The starting design is a nanobody (VHH) with no settled position on its target, an HTH asnC-type domain-containing protein. All structures and outcomes described here are computed predictions, not experimental measurements.

Target sequence: MENGRLANTELADLVGLSPSPCLRRVRQLESSGVITGYHAAADPTAIGRGFHVLLHVEMAAQDKGTIEAFEAAVTELDEVVHCLRLFGQPDYLLWVAVPDLQTYERFYMAELTGLPGVARTNSQFTMKTIKSTPGLPIPSP

Starting design: QVQLQESGGGLVQPGGSLRLSCAASGTDIKDYGMGWYRQAPGKERELVASIRISGKAYYAESVEGRFTISRDNVKNTLYLQMNSLKPEDTAMYYCRDNFHDSWGQGTQVTVSS

Modelled complex:
Amino acid sequence: MENGRLANTELADLVGLSPSPCLRRVRQLESSGVITGYHAAADPTAIGRGFHVLLHVEMAAQDKGTIEAFEAAVTELDEVVHCLRLFGQPDYLLWVAVPDLQTYERFYMAELTGLPGVARTNSQFTMKTIKSTPGLPIPSP
Amino acid sequence: QVQLQESGGGLVQPGGSLRLSCAASGTDIKDYGMGWYRQAPGKERELVASIRISGKAYYAESVEGRFTISRDNVKNTLYLQMNSLKPEDTAMYYCRDNFHDSWGQGTQVTVSS
């Protein structure tokens, strides 16, 4: 699942090209750093990540040590797929992905209420994902 | 409502130890995370330690290895064991219930050389 890279011969067969020019171009992109890696995409619902919550976090203390403790704690939580520190209010926005509301409630009570330095949280449940971009699109010349 | 009462503060020499207690009423502390905070005169409040339901603890860098947060769910009490105290640890110490956004009244710790 996590290996999104095809063998060059398989890729060339899929797109109707000979393997050598395709391999040469891919290797050029990798060596130059334009391609930094590969990943597979999975259906969020099939992997138990279909229920999304945007969690707004306000901190009770703003010193460097508290901020670092909070951020370290959040990075350990697999259910938190993104965490952003914001200018202004709120202090953080977390994107939580779990199977359902009941699982979110258990996760919230067990893990989120114990995050260091938290003053308040506000959970925004998603209705529908309209657009999701797993990678940045390559601009046209 | 939720009430938190800190105790165990006092005057101690550098290198000494204290154990702070935070007795909770009106709630069961086993059900959510809690923390200890401190505020020295003229300084902003800072996190000292926090503990999740699992028992996993987080500590400020300045106290790591010297302080231990724990709780006794039967006594409904949060603890902070403070060892190897330094003058920089002088502050008012507060316990906090993150879920109910509740604070205790604080207990003073003074470390004087």

Residues are numbered sequentially along each chain, not by an antibody scheme. Each variant is built on the current lead, initially the starting design.

## Variant 1: CDR1 and CDR2

The predicted affinity conferred by p.Gly33Ala + p.Arg52Met trails that of the current lead. The edits add a methyl group and remove a positive charge, but neither design docks reliably, so contacts cannot explain the loss.

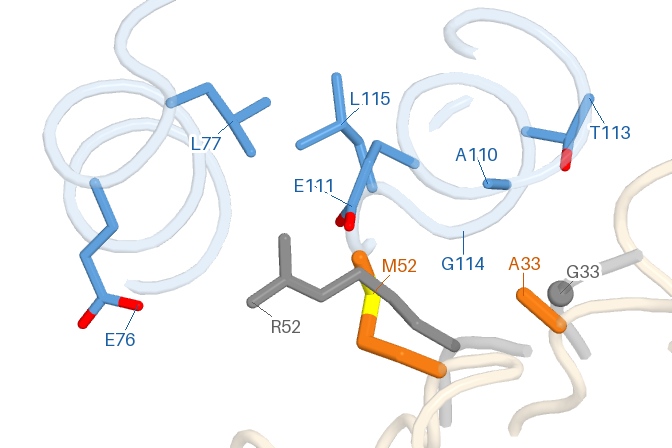
The p.Gly33Ala + p.Arg52Met edits near target Glu111, Thr113 and Gly114, with old side chains gray, new ones orange and target residues blue. The close-ups each come from a single predicted structure, whose polar contacts are dashed; the text follows the consensus of the predictions, so the two can differ.

## Variant 2: CDR2 and CDR3

Modelled binding after p.Ser50Ala + p.Arg96Gln is about unchanged. Without the hydroxyl and the charge, the binder still lacks a defined interface, and the edits are dropped.

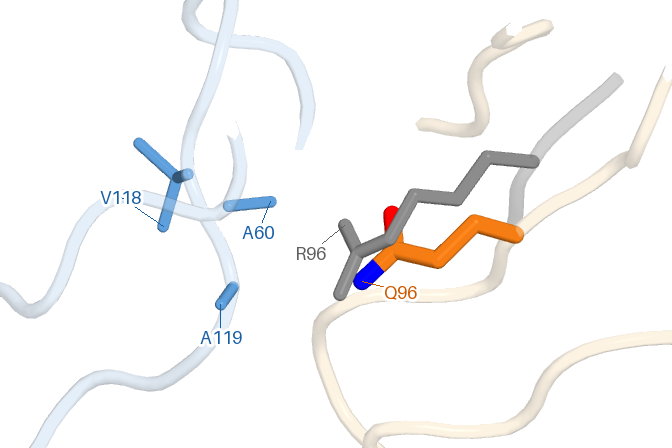
The p.Arg96Gln edit with target Ala60, Val118 and Ala119.

## Variant 3: Histidine at 101

If p.Asp101His is engineered into CDR3, the target is expected to find the binder much the same partner. Its placement remains uncertain, and the starting design stays the current lead.

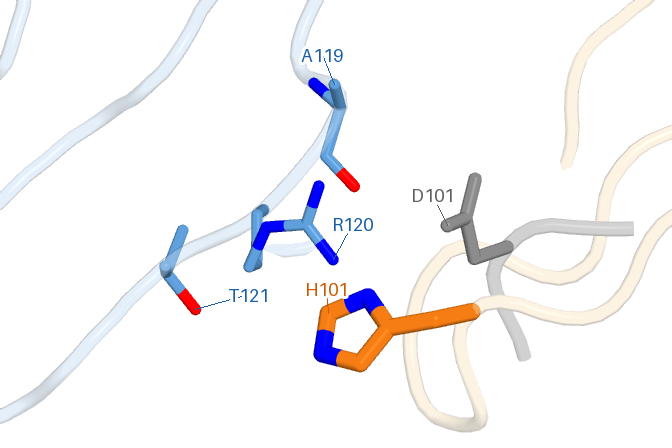
The p.Asp101His edit with target Ala119, Arg120 and Thr121.

## Variant 4: Positions 53 and 99

The computed binding outcome for p.Ile53Ala + p.Phe99Tyr, against the current lead, is a gain. A defined pose emerges on a target helix: Ala53 in CDR2 rests against target Ala110, and Tyr99 in CDR3 lies against target Tyr108, Met109 and Thr113. The smaller residue at 53 may let its loop approach more closely, though neither edit is tested alone. Both are carried forward.

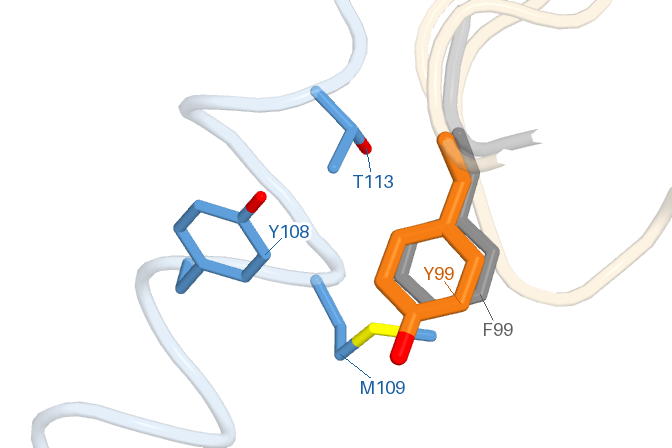
The p.Phe99Tyr edit with target Tyr108, Met109 and Thr113.

## Variant 5: Glutamate at 101

The p.Asp101Glu variant is predicted to bind far more strongly than the current lead. Both acids lie against target Arg120 and form a salt bridge with it, but glutamate also hydrogen-bonds to the backbone of target Thr121. Its extra methylene probably supplies the reach to engage this strand in both ways. The edit is kept.

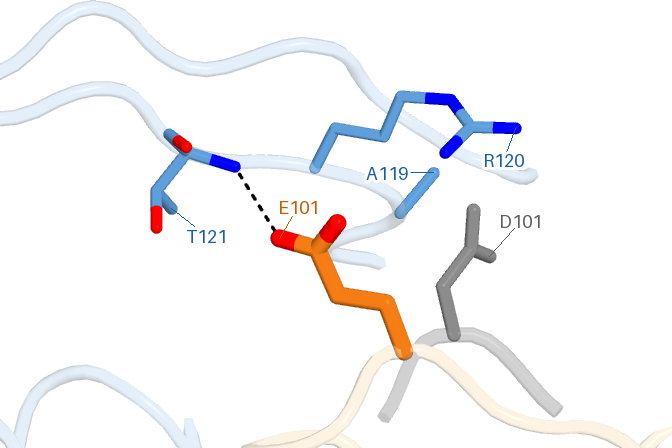
The p.Asp101Glu edit with target Ala119, Arg120 and Thr121.

## Variant 6: Within CDR1

The modelled affinity with p.Asp31Asn + p.Gly33Ala falls far below that of the current lead. Beforehand, binder Asp31 only grazes target Met109 and Ala110, while the Gly33 backbone hydrogen-bonds to target Thr113. Afterwards, no reliable pose remains. The contacts make position 33 the likelier cause, but this pair cannot establish that.

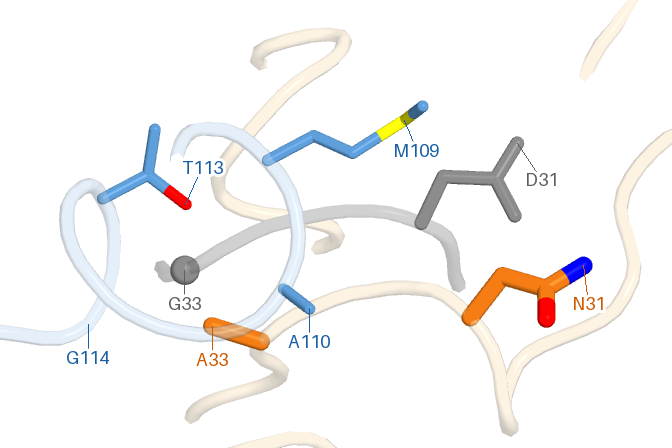
The p.Asp31Asn + p.Gly33Ala edits with target Met109, Ala110 and Thr113.

## Variant 7: Two tyrosines

Predicted binding after p.Tyr32His + p.Tyr58Val is sharply reduced. In CDR1, His32 preserves the contacts with target Met109 and Thr113. In CDR2, Val58 still meets target Pro116 but no longer reaches Ala69. New contacts from binder Ser50 to target Gly114 and Pro116, and from binder Arg52 to target Glu111, do not compensate. Lost aromatic surface at either position may be responsible.

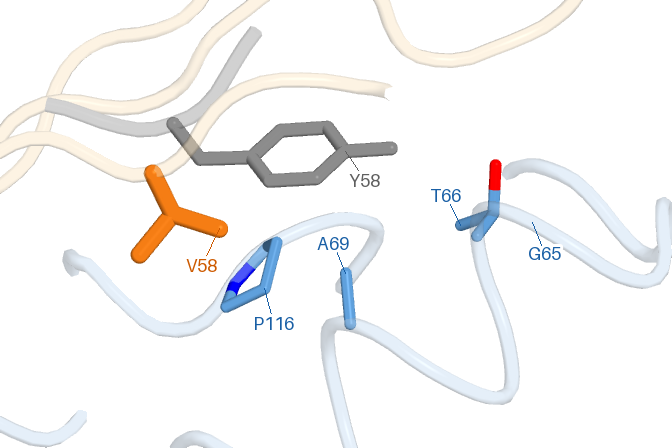
The p.Tyr58Val edit with target Ala69 and Pro116.

## Variant 8: Polar residues of CDR3

The computed outcome for p.Arg96Asn + p.Asn98Lys is a large loss of binding. In the current lead, Arg96 hydrogen-bonds to the target backbone at Val118 and Ala119, and Asn98 does so at Thr113. The variant has no dependable pose, plausibly because shortening one side chain and lengthening the other misplaces their hydrogen-bond donors.

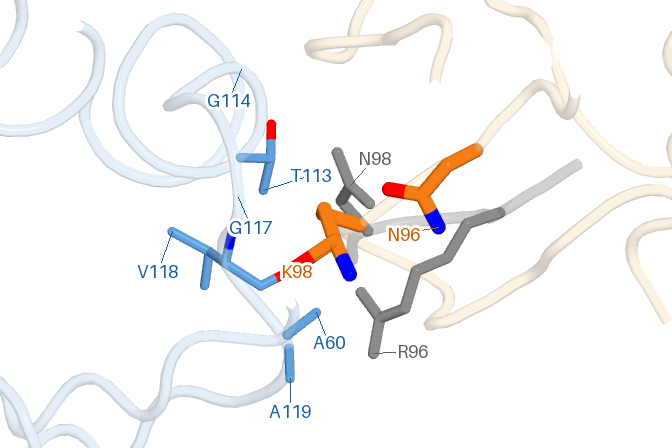
The p.Arg96Asn + p.Asn98Lys edits with target Thr113, Val118 and Ala119.

## Variant 9: Alanine at 33

With p.Gly33Ala alone, the target is expected to find the binder a far looser partner. The backbone hydrogen bond to target Thr113 gives way to one with the Met109 backbone. Although CDR2 gains contacts with target Ala110 and Glu111, binder Tyr32 leaves target Thr113, binder Tyr37 leaves target Ala60, and binder Glu101 loses its bond to target Thr121. A single methyl group apparently shifts the whole interface, which could also account for variant 6.

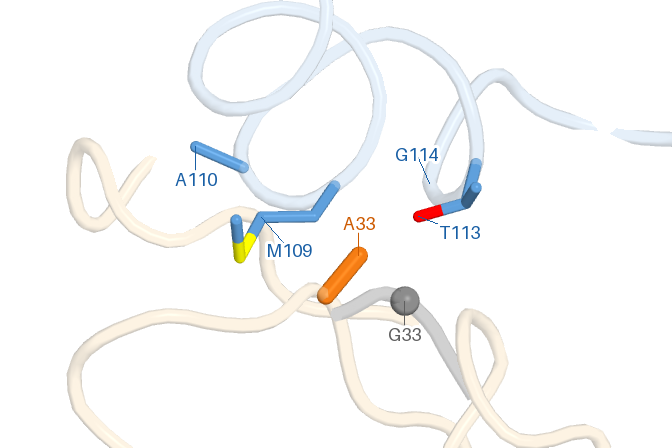
The p.Gly33Ala edit with target Met109 and Thr113.

## Variant 10: Positions 57 and 99

The p.Ala57Ile + p.Tyr99Leu variant is a stronger predicted binder than the current lead. Position 57 in CDR2 makes no lasting target contact before or after, and Leu99 keeps only target Met109 of the tyrosine's partners.

The gain may therefore be indirect. Binder Ala53 and Ser54 now form main-chain hydrogen bonds with target Ala110, and binder Arg52 settles against target Glu111. These seem to outweigh the loss of the Lys56 salt bridge to target Glu76, the Arg96 bond to target Val118 and the packing of Asn98 against target Thr113. Both edits are carried forward, their separate contributions unknown.

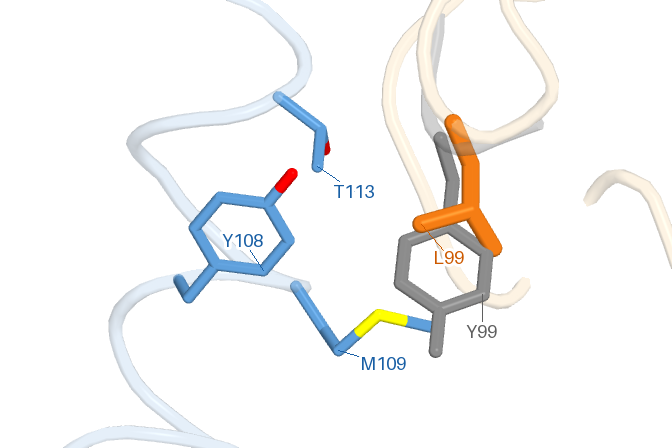
The p.Tyr99Leu edit with target Tyr108, Met109 and Thr113.

## Variant 11: Rings at 52 and 98

The predicted affinity conferred by p.Arg52Phe + p.Asn98His lags far behind that of the current lead, and the pose becomes uncertain. Phenylalanine cannot reproduce the Arg52 salt bridge to target Glu111, and histidine may fit poorly where Asn98 bonds to the target Thr113 backbone. Either could explain the result.

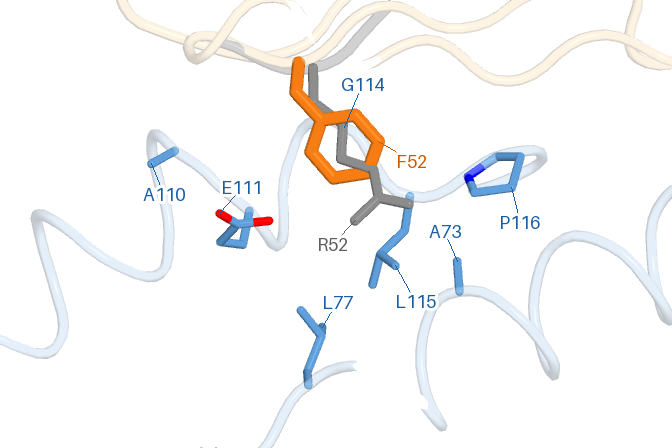
The p.Arg52Phe edit with target Glu111 and Gly114.

## Variant 12: Positions 31 and 99

Modelled binding after p.Asp31Thr + p.Leu99Gly is greatly reduced. Binder Thr31 brushes target Met109 just as aspartate does, whereas Gly99 gives up leucine's packing against that methionine. Lost hydrophobic contact and a more flexible CDR3 are plausible causes, although the edits are not separated.

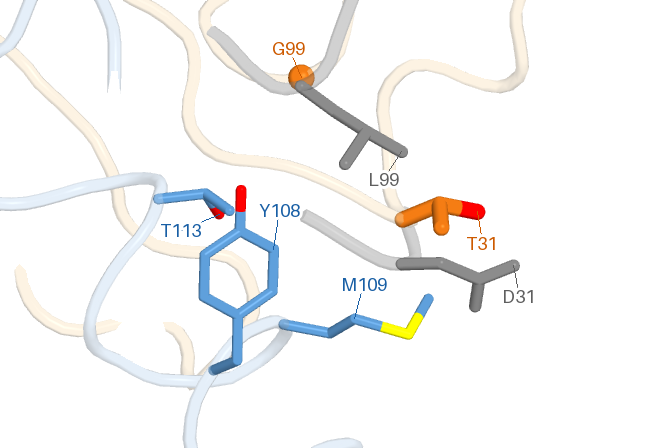
The p.Asp31Thr + p.Leu99Gly edits with target Tyr108, Met109 and Thr113.

## Variant 13: Aspartate at 52

If p.Arg52Asp is introduced, the binder is expected to be a much looser partner. Contact with target Gly114 survives, but the salt bridge to target Glu111 becomes an encounter between negative charges. Binder Ala53 also lets go of target Ala110, and binder Tyr32 of target Met109. The charge reversal probably unsettles the grip on the helix, and new hydrogen bonds to the target backbone at Gly117 and Val118 do not make up for it.

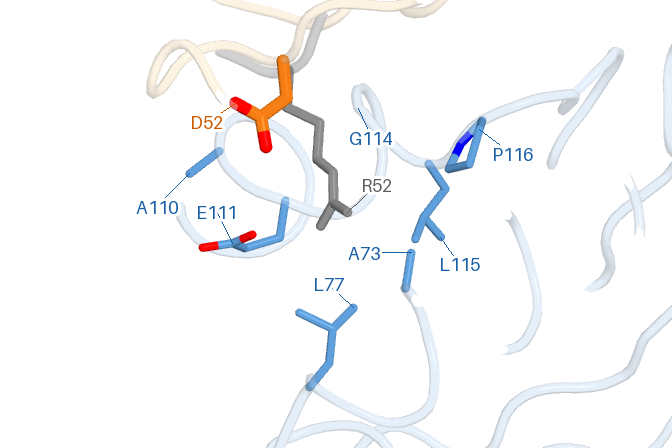
The p.Arg52Asp edit with target Ala110, Glu111 and Gly114.

## Variant 14: Positions 99 and 101

The computed binding outcome for p.Leu99Phe + p.Glu101Asp, relative to the current lead, is a loss. Binder Phe99 touches target Tyr108 as well as Met109, and binder Asp101 retains the salt bridge to target Arg120. However, binder Arg96 now lies close to that arginine. The shorter acid may buffer these positive charges less well, though the phenylalanine could also contribute.

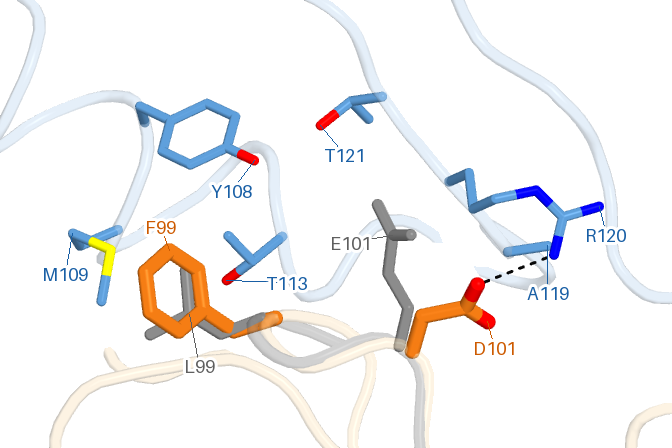
The p.Leu99Phe + p.Glu101Asp edits with target Tyr108, Met109 and Arg120.

## Variant 15: Positions 33 and 101

The p.Gly33Lys + p.Glu101Tyr variant is predicted to bind far more weakly than the current lead, and it has no settled pose. Lysine probably crowds the spot where binder Gly33 bonds to target Thr113, while tyrosine removes the charge that pairs with target Arg120.

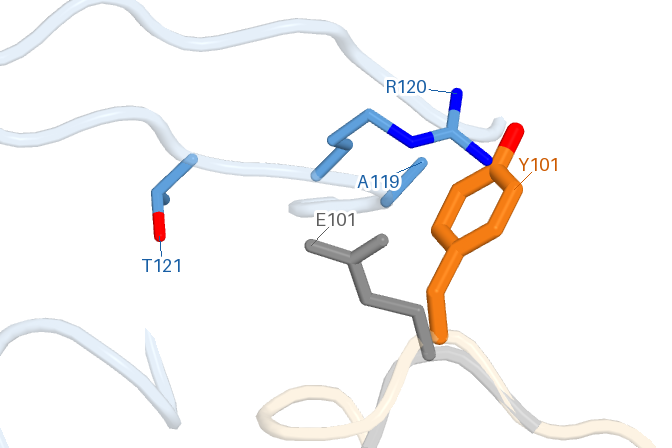
The p.Glu101Tyr edit, laid onto the earlier design's pose, with target Ala119, Arg120 and Thr121.

## What the target favors

The best design is variant 10, which carries p.Ile53Ala + p.Ala57Ile + p.Phe99Leu + p.Asp101Glu relative to the start. It has a confidently modelled interface and far better predicted binding than the starting design.

Final design: QVQLQESGGGLVQPGGSLRLSCAASGTDIKDYGMGWYRQAPGKERELVASIRASGKIYYAESVEGRFTISRDNVKNTLYLQMNSLKPEDTAMYYCRDNLHESWGQGTQVTVSS

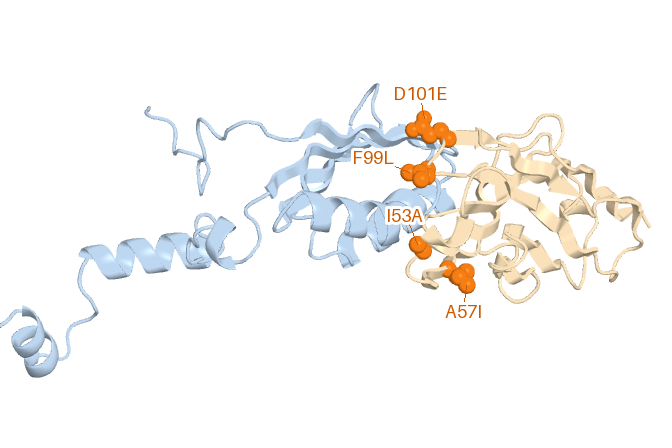
The final complex, with the target pale blue, the binder pale orange and side chains that differ from the start as orange spheres.

The predictions favor a binder that grips both the target helix around Met109 to Gly114 and the strand around Arg120. Single edits give the clearest guidance: glycine at binder position 33 beside target Thr113, arginine at 52 opposite target Glu111, and glutamate at 101 opposite target Arg120.

Paired edits suggest, less firmly, a small residue at 53, a hydrophobic one such as leucine at 99, tyrosines at 32 and 58, and Arg96 and Asn98 as donors to the target backbone. In the final model, binder Ser54 and Lys56 also engage target Glu111. Framework residues Tyr37, Arg45 and Trp103 gather around target Ala60, and framework Leu47 covers target Thr66 and Pro116, though no variant tests these positions.

The predictions disfavor added bulk at 33 and negative charge at 52. More tentatively, they also disfavor stripping the side chain from 99 or the charge from 101 once the interface has formed.